Mutating an antibody Fv against quinol monooxygenase YgiN

The target is quinol monooxygenase YgiN from Pseudomonadota: MIVRTACLEGTVKPEDIDRFDAFIASEVVPLMKRFPGVRSVRVMRAQAVEDNGPMLHMTFESVYDTVDAMDHAFAHPVRQMLKRKMAEAMPLFEGRLFHITQKLLADEPVLATPELRGTDGSQES

The starting Fv, with heavy (H:) and light (L:) chains each numbered sequentially, is: VH: QVQLVQSGAEVKKPGASVKVSCKASGYTFTSFNLNWVRQAPGQGLEWMGEIWPYFGFAYYDEKFQGRVTMTRDTSISTAYMELSRLRSDDTAVYYCARIPDIRRFVLAYWGQGTTVTVSS VL: DIQMTQSPSFLSASVGDRVTITCRASQSISNYLAWYQQKPEKAPKRLIYKASNLESGVPSRFSGSGSGTEFTLTISSLQPEDFATYYCQQRYKKPYTFGQGTKLEIK

The two are predicted to dock like this:
Amino acid sequence: MIVRTACLEGTVKPEDIDRFDAFIASEVVPLMKRFPGVRSVRVMRAQAVEDNGPMLHMTFESVYDTVDAMDHAFAHPVRQMLKRKMAEAMPLFEGRLFHITQKLLADEPVLATPELRGTDGSQES
Amino acid sequence: QVQLVQSGAEVKKPGASVKVSCKASGYTFTSFNLNWVRQAPGQGLEWMGEIWPYFGFAYYDEKFQGRVTMTRDTSISTAYMELSRLRSDDTAVYYCARIPDIRRFVLAYWGQGTTVTVSS
Amino acid sequence: DIQMTQSPSFLSASVGDRVTITCRASQSISNYLAWYQQKPEKAPKRLIYKASNLESGVPSRFSGSGSGTEFTLTISSLQPEDFATYYCQQRYKKPYTFGQGTKLEIK
């Protein structure tokens, strides 16, 4: 599987953060979900940047089966609709926009450990 | 290294339009917005607006409402500023400019400027 | 729009003098203020970002201070190359307005 990530590296001023987040959730995410063949979307705002790392403010992830599936989706008119909506938010943002395409190596759910039986049964643990 | 190279000087009559170009090099053109700033002779700096080349959409100062259009061609890493219905008080040097990085809110990379003269 | 007012508009001073230029905002801009130096027929040169942070290569005789609505640029010991026009710019809210400028001339 392939993950395409758009990265906003920079700043939205503290007084604008809630308005920016709300616009992304209400106007941008619905369009991301309309790309043909998209499996899932994830949008995240950084809580902290440590170790002098990149000042990522927000990342926009979209998952596809293959690079060919992604290329097909990116030819659809919804891409221009997304760019139009995203551009309405960009006046609140100062920084750099860039993109990463990644091969998804693992996406494994982690199940809760069945702890109650293990704590009573010393033979099993 | 980042460079912004602008088109040459222009002389225009009142009522005409002018289109100034700004060719970017040394960075990914679609990754940063570009600012347009002008300066009339003997006057101060005036922020006109900005464009995000990735999106192709611009934000304008309302002072220029209906007269300014900012566009770009990503295939040649070039931004454009067009000012229409020119008046004599549009005589100025026009600059394109960019921030130095994502941490510093100051215009660091400036084009060399384009002199536009509007005269009868 | 946020109005930026510089004072004085003109300043005459001698080499070695301490000079102070003031910039006032019509509403709070936190610390989102930049200072520029401009010499005749040249593009502006960045000096200070976020009110008080010197840009790389700017001499240490330059300093900036302030927050909210009142900001100052100080040159502690004026040098011959410092005779120029100085501009402040707020970068808090678009449109990113400039002050009208302060022309610093040799006396």

All structures and binding outcomes here come from predictions, not measurements.

The first mutant changes Y to I at position H:54, F to Y at H:105 and Y to D at L:32. Predicted binding is reduced, so the start remains the parent sequence. In CDR-H2, H:Y54 lies against target K83, L97 and H99 (target residues carry no prefix), whereas the smaller isoleucine reaches only L97. H:105 also lets go of T11 and E94, and L:32 of K13, so the cost may be shared.

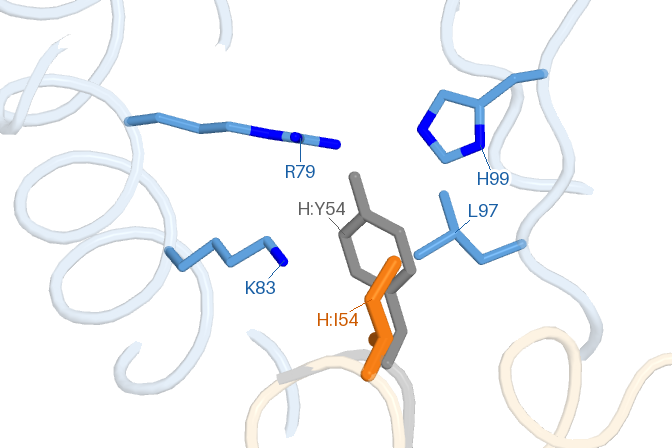
Y to I at H:54 near target K83, L97 and H99, with the old side chain gray, the new one orange and target residues blue. Throughout, dashed lines are the polar contacts of just the one model drawn; the text follows the consensus of the predictions, so the two can differ.

Next come F to Y at H:32, R to L at H:103, Y to N at L:32 and R to I at L:91. Predicted affinity is far lower. The mutant cannot be placed reliably, so its contacts are unknown. Removing the salt bridge from L:R91 in CDR-L3 to E94 is one plausible cause.

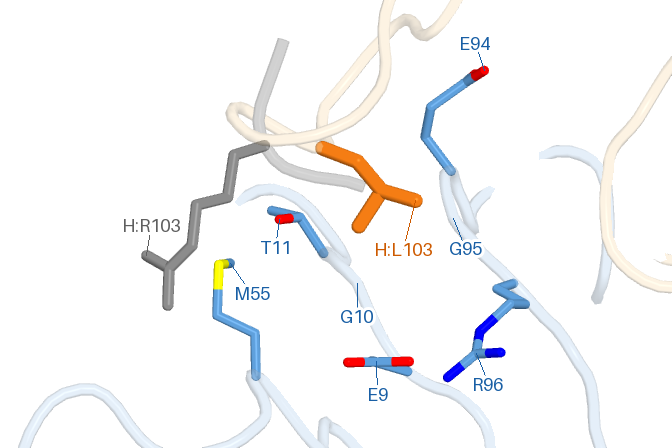
R to L at H:103, overlaid on the parent pose near target E9, M55 and R96.

On its own, F to S at H:32 in CDR-H1 is predicted to be highly damaging. The phenylalanine rests against R96, which serine hardly reaches, and neighboring H:S31 loses a hydrogen bond to the L97 backbone. The ring probably gives the arginine a broad surface while steadying this loop.

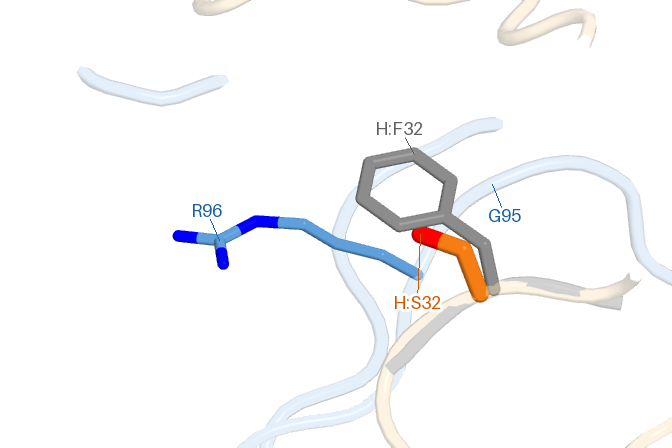
F to S at H:32 beside target G95 and R96.

Another mutant combines S to E at H:31, F to L at H:57, I to Y at H:102 and F to W at H:105. It is predicted to diminish binding sharply, and no trustworthy complex emerges. In the parent's CDR-H3, H:I102 fits against E9, M55, G95 and R96, and H:F105 against T11 and E94. Larger rings might crowd this surface, though neither is tested alone.

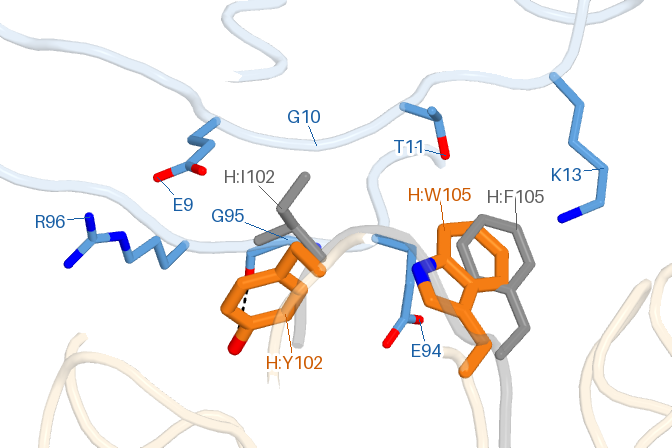
I to Y at H:102 and F to W at H:105 near target E9, T11, E94 and R96.

Changing F to R at H:55, Y to N at L:92 and Y to L at L:96 is predicted to be strongly deleterious. The binding geometry is uncertain. The parent's H:F55 nestles among K83, M86, A87, M90 and L97, a mostly nonpolar patch that probably suits arginine poorly. The L:Y92 ring, which covers K13 and E15, is also gone.

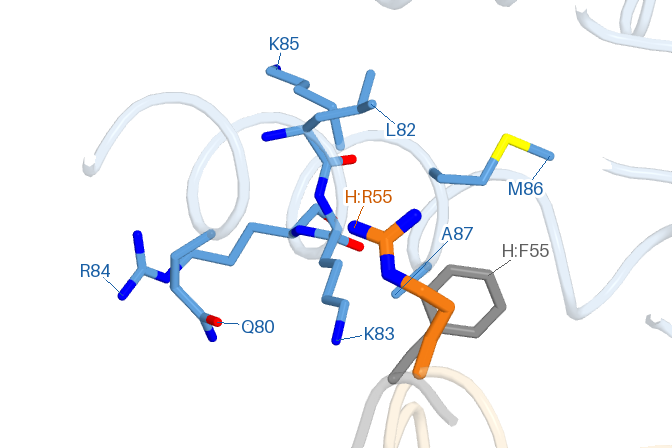
F to R at H:55, overlaid on the parent pose near target K83, M86 and A87.

The single mutation D to T at H:101 in CDR-H3 is predicted to boost binding and enters the parent sequence. The aspartate has no lasting contact and threonine only grazes R96, so the benefit looks indirect. H:I99 now meets E94 and G95, H:R104 hydrogen-bonds to the E9 backbone, and H:E50 no longer sits near the like-charged E94. Removing an acid may help the loop settle beside these glutamates, outweighing the lost hydrogen bond from H:Y54 to H99 and the lost contact of H:Y59 with P91.

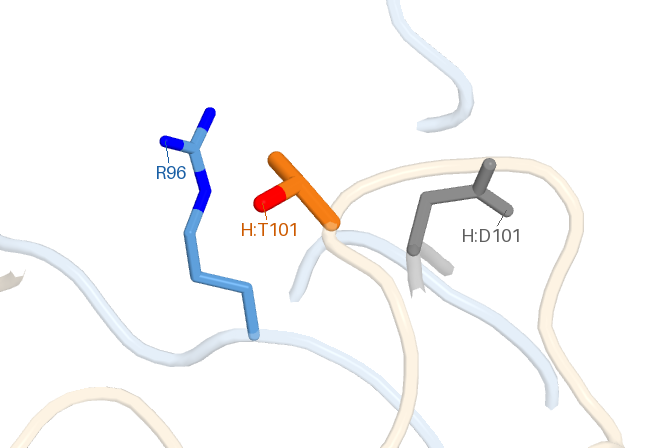
D to T at H:101 beside target R96.

On this background, a mutant carries I to R at H:99, T to S at H:101 and Y to W at L:96. Predicted binding is greatly reduced. H:R99 gains a salt bridge to E94, but H:R104 loses its hold on E9, and H:S101 no longer brushes R96. The new ion pair may come at the expense of the loop's wider fit.

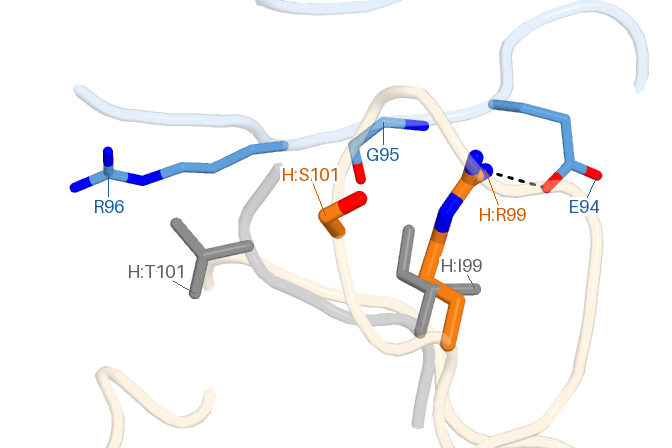
I to R at H:99 and T to S at H:101 near target E94, G95 and R96.

With W to K at H:52, R to T at H:104, F to H at H:105 and K to I at L:94, predicted affinity is much lower. H:W52 presses against M90 and F93; lysine hydrogen-bonds to their backbones but keeps only the M90 packing. H:T104 gives up the E9 salt bridge, and L:I94 cannot donate lysine's hydrogen bond to the P91 backbone. The Fv shifts and H:S31 loses its bonds to L97, suggesting widespread disruption.

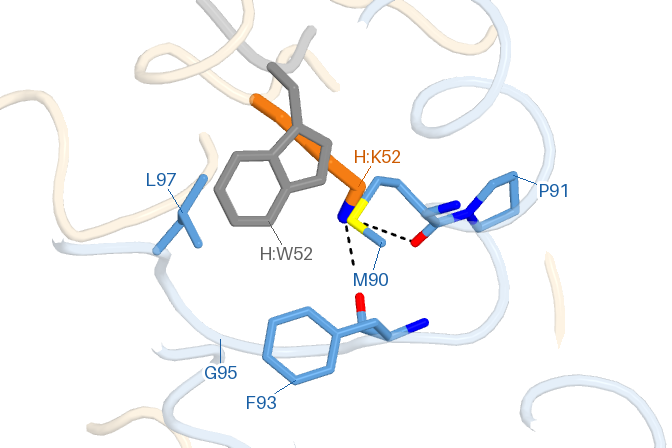
W to K at H:52 near target M90, P91 and F93.

The next set is N to A at H:33, I to L at H:99, P to I at H:100 and R to K at H:103. It is predicted to be beneficial, and all four mutations are carried forward. The new residues make no persistent contact, beyond H:L99 skimming E94. Elsewhere, H:I102 gains G95 and R96, H:F105 gains R96, and H:R104 loses its packing and backbone bond with E9. A reshaped CDR-H3 may be responsible, but no single mutation can be credited.

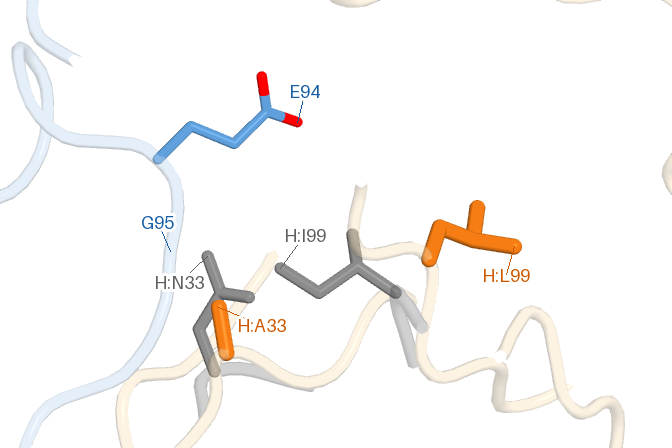
I to L at H:99 and N to A at H:33 near target E94 and G95.

V to P at H:106 in CDR-H3 is predicted to be neutral and is not kept. Neither side chain engages the target, which fits the lack of effect.

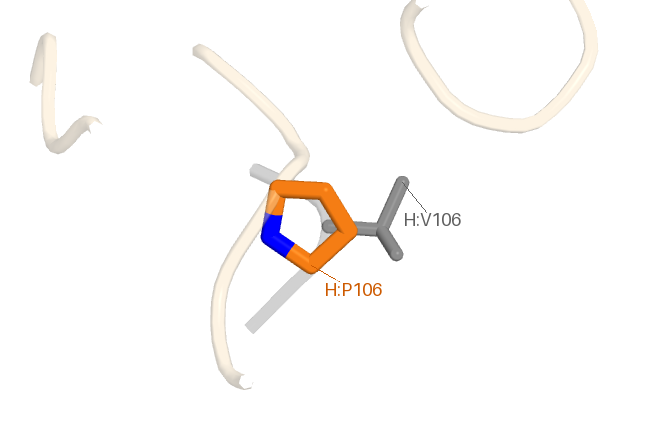
V to P at H:106, with no target residue close enough to draw.

Combining W to L at H:52, Y to W at H:54, I to T at H:102 and Y to Q at L:32 is predicted to diminish binding. H:W54 keeps the tyrosine's packing partners, but H:L52 loses F93, H:T102 makes only glancing contact, and L:Q32 in CDR-L1 leaves K13. The smaller side chains seem the likelier source of the loss.

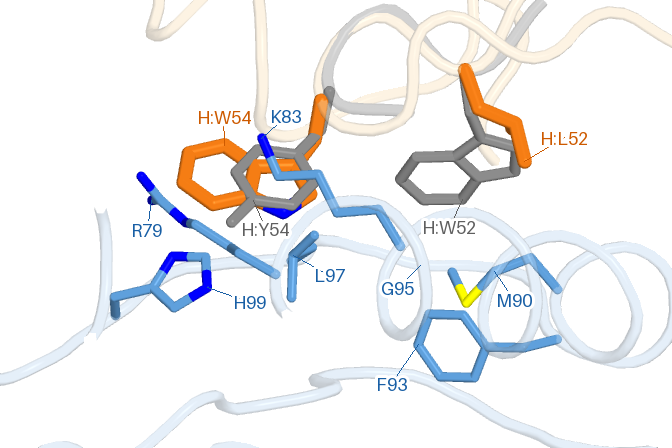
Y to W at H:54 and W to L at H:52 near target K83, M90, F93, L97 and H99.

For F to M at H:55, F to Y at H:105 and Y to L at L:92, predicted affinity is far lower. Methionine is still nonpolar but misses M86 and L97, hinting that this patch rewards the ring's shape too. H:Y105 adds hydrogen bonds to E9 and R96, which apparently cannot offset that loss and the departure of L:92 from E15.

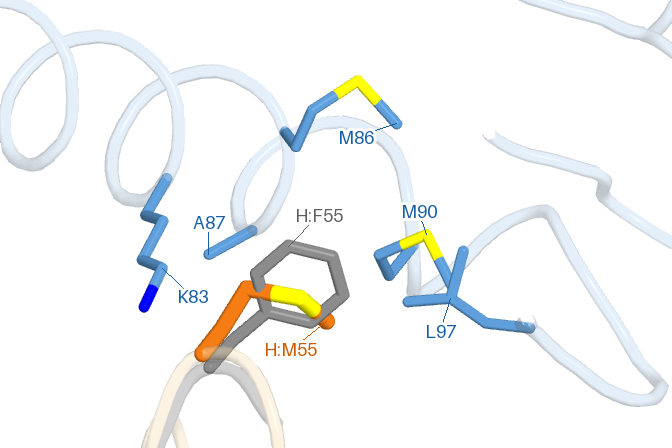
F to M at H:55 among target K83, M86, A87, M90 and L97.

L to K at H:99, made alone, is predicted to be severely damaging. Lysine forms a salt bridge with E94, while H:R104 loses its bridge to E9 and H:F105 leaves R96. This echoes the earlier arginine, now without accompanying mutations. A long cation at the base of CDR-H3 seems to pull the loop out of a better arrangement.

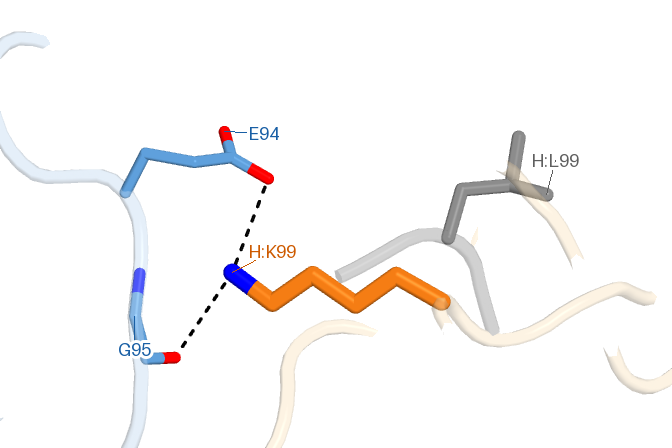
L to K at H:99 beside target E94 and G95.

L to K at H:107 leaves predicted binding essentially unchanged, and the parent sequence stands. Neither residue has a stable target contact at this end of CDR-H3, which may be why the charge is tolerated.

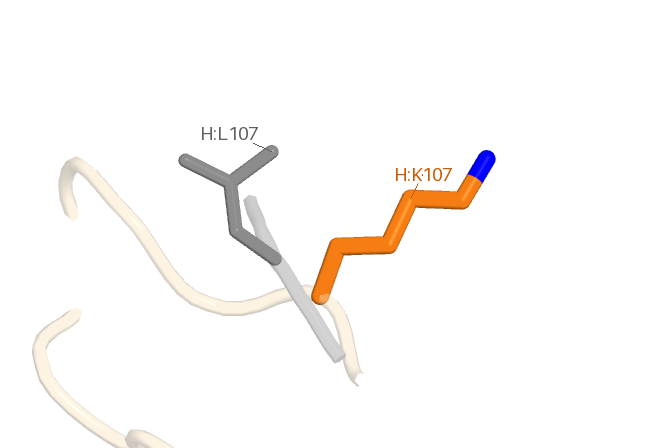
L to K at H:107, with no target residue within drawing range.

The following mutant has F to E at H:32, R to Y at H:104, F to W at H:105 and Y to E at L:32. Predicted binding is greatly reduced, and the model is too uncertain to show new contacts. Losing the rings that rest on R96 and K13, along with the H:R104 salt bridge to E9, could each contribute.

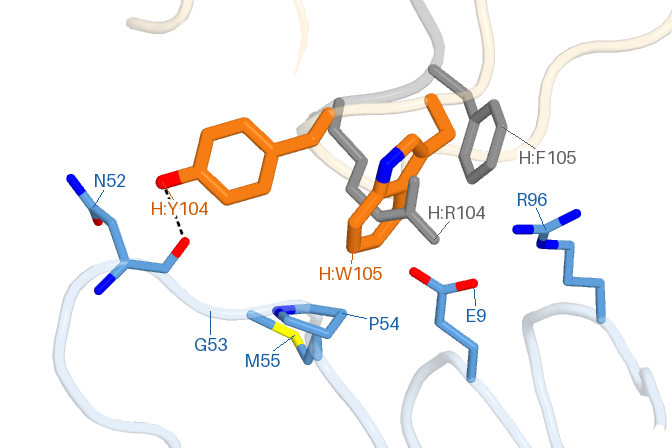
R to Y at H:104 and F to W at H:105 near target E9, P54 and R96.

A further mutant joins L to K at H:107 with K to D at L:93 and Y to L at L:96. It is predicted to be advantageous and becomes the parent sequence. In CDR-L3, L:D93 forms a salt bridge with K13 where lysine had no steady partner, although it also approaches the acidic D16. H:K107 and L:L96 stay clear of the target. H:Y54 gains a hydrogen bond to R79 and H:F57 settles against K83 and R84, while H:I102 leaves G95 and R96. The charge reversal is an appealing explanation, but it is never tested alone.

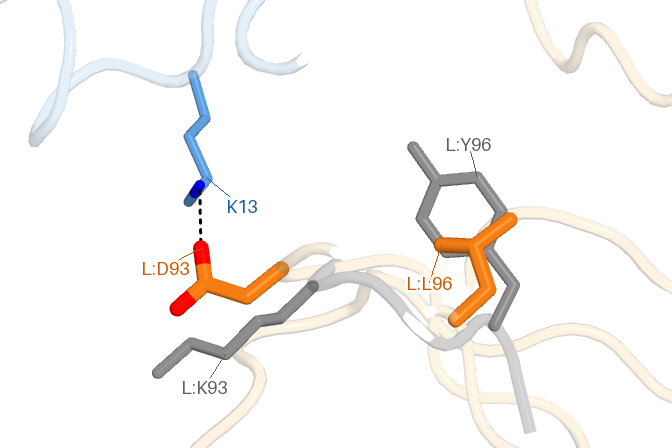
K to D at L:93 and Y to L at L:96 near target K13.

This mutant is the best design overall, with a confidently modelled interface and far higher predicted affinity than the start: VH: QVQLVQSGAEVKKPGASVKVSCKASGYTFTSFALNWVRQAPGQGLEWMGEIWPYFGFAYYDEKFQGRVTMTRDTSISTAYMELSRLRSDDTAVYYCARLITIKRFVKAYWGQGTTVTVSS VL: DIQMTQSPSFLSASVGDRVTITCRASQSISNYLAWYQQKPEKAPKRLIYKASNLESGVPSRFSGSGSGTEFTLTISSLQPEDFATYYCQQRYDKPLTFGQGTKLEIK

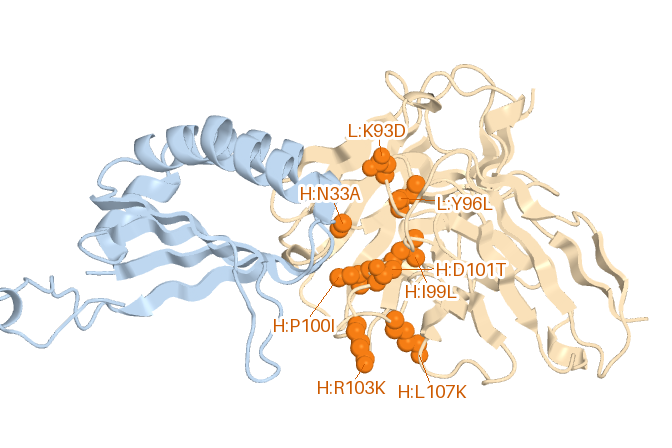
The final complex, with the target pale blue, the Fv pale orange and the side chains that differ from the start as orange spheres.

The predictions favor an aromatic CDR-H2, with H:W52, H:Y54, H:F55 and H:F57 covering the target helix around K83 to M90 and nearby F93 and L97. They also favor H:F32 against R96, beside the backbone pairing of H:S31 with L97. CDR-H3 fares best with aliphatic residues at H:99 and H:102, threonine at H:101, arginine at H:104 for E9, and phenylalanine at H:105. In the preferred light chain, L:Y32, L:Y92 and L:D93 surround K13, while L:R91 pairs with E94.

Single mutations give the clearest guidance on what to avoid: serine at H:32, lysine at H:99 and aspartate at H:101. Combined mutants also caution against trading interface rings for smaller or charged side chains. A new salt bridge need not raise predicted affinity, especially when neighboring contacts are lost as it forms.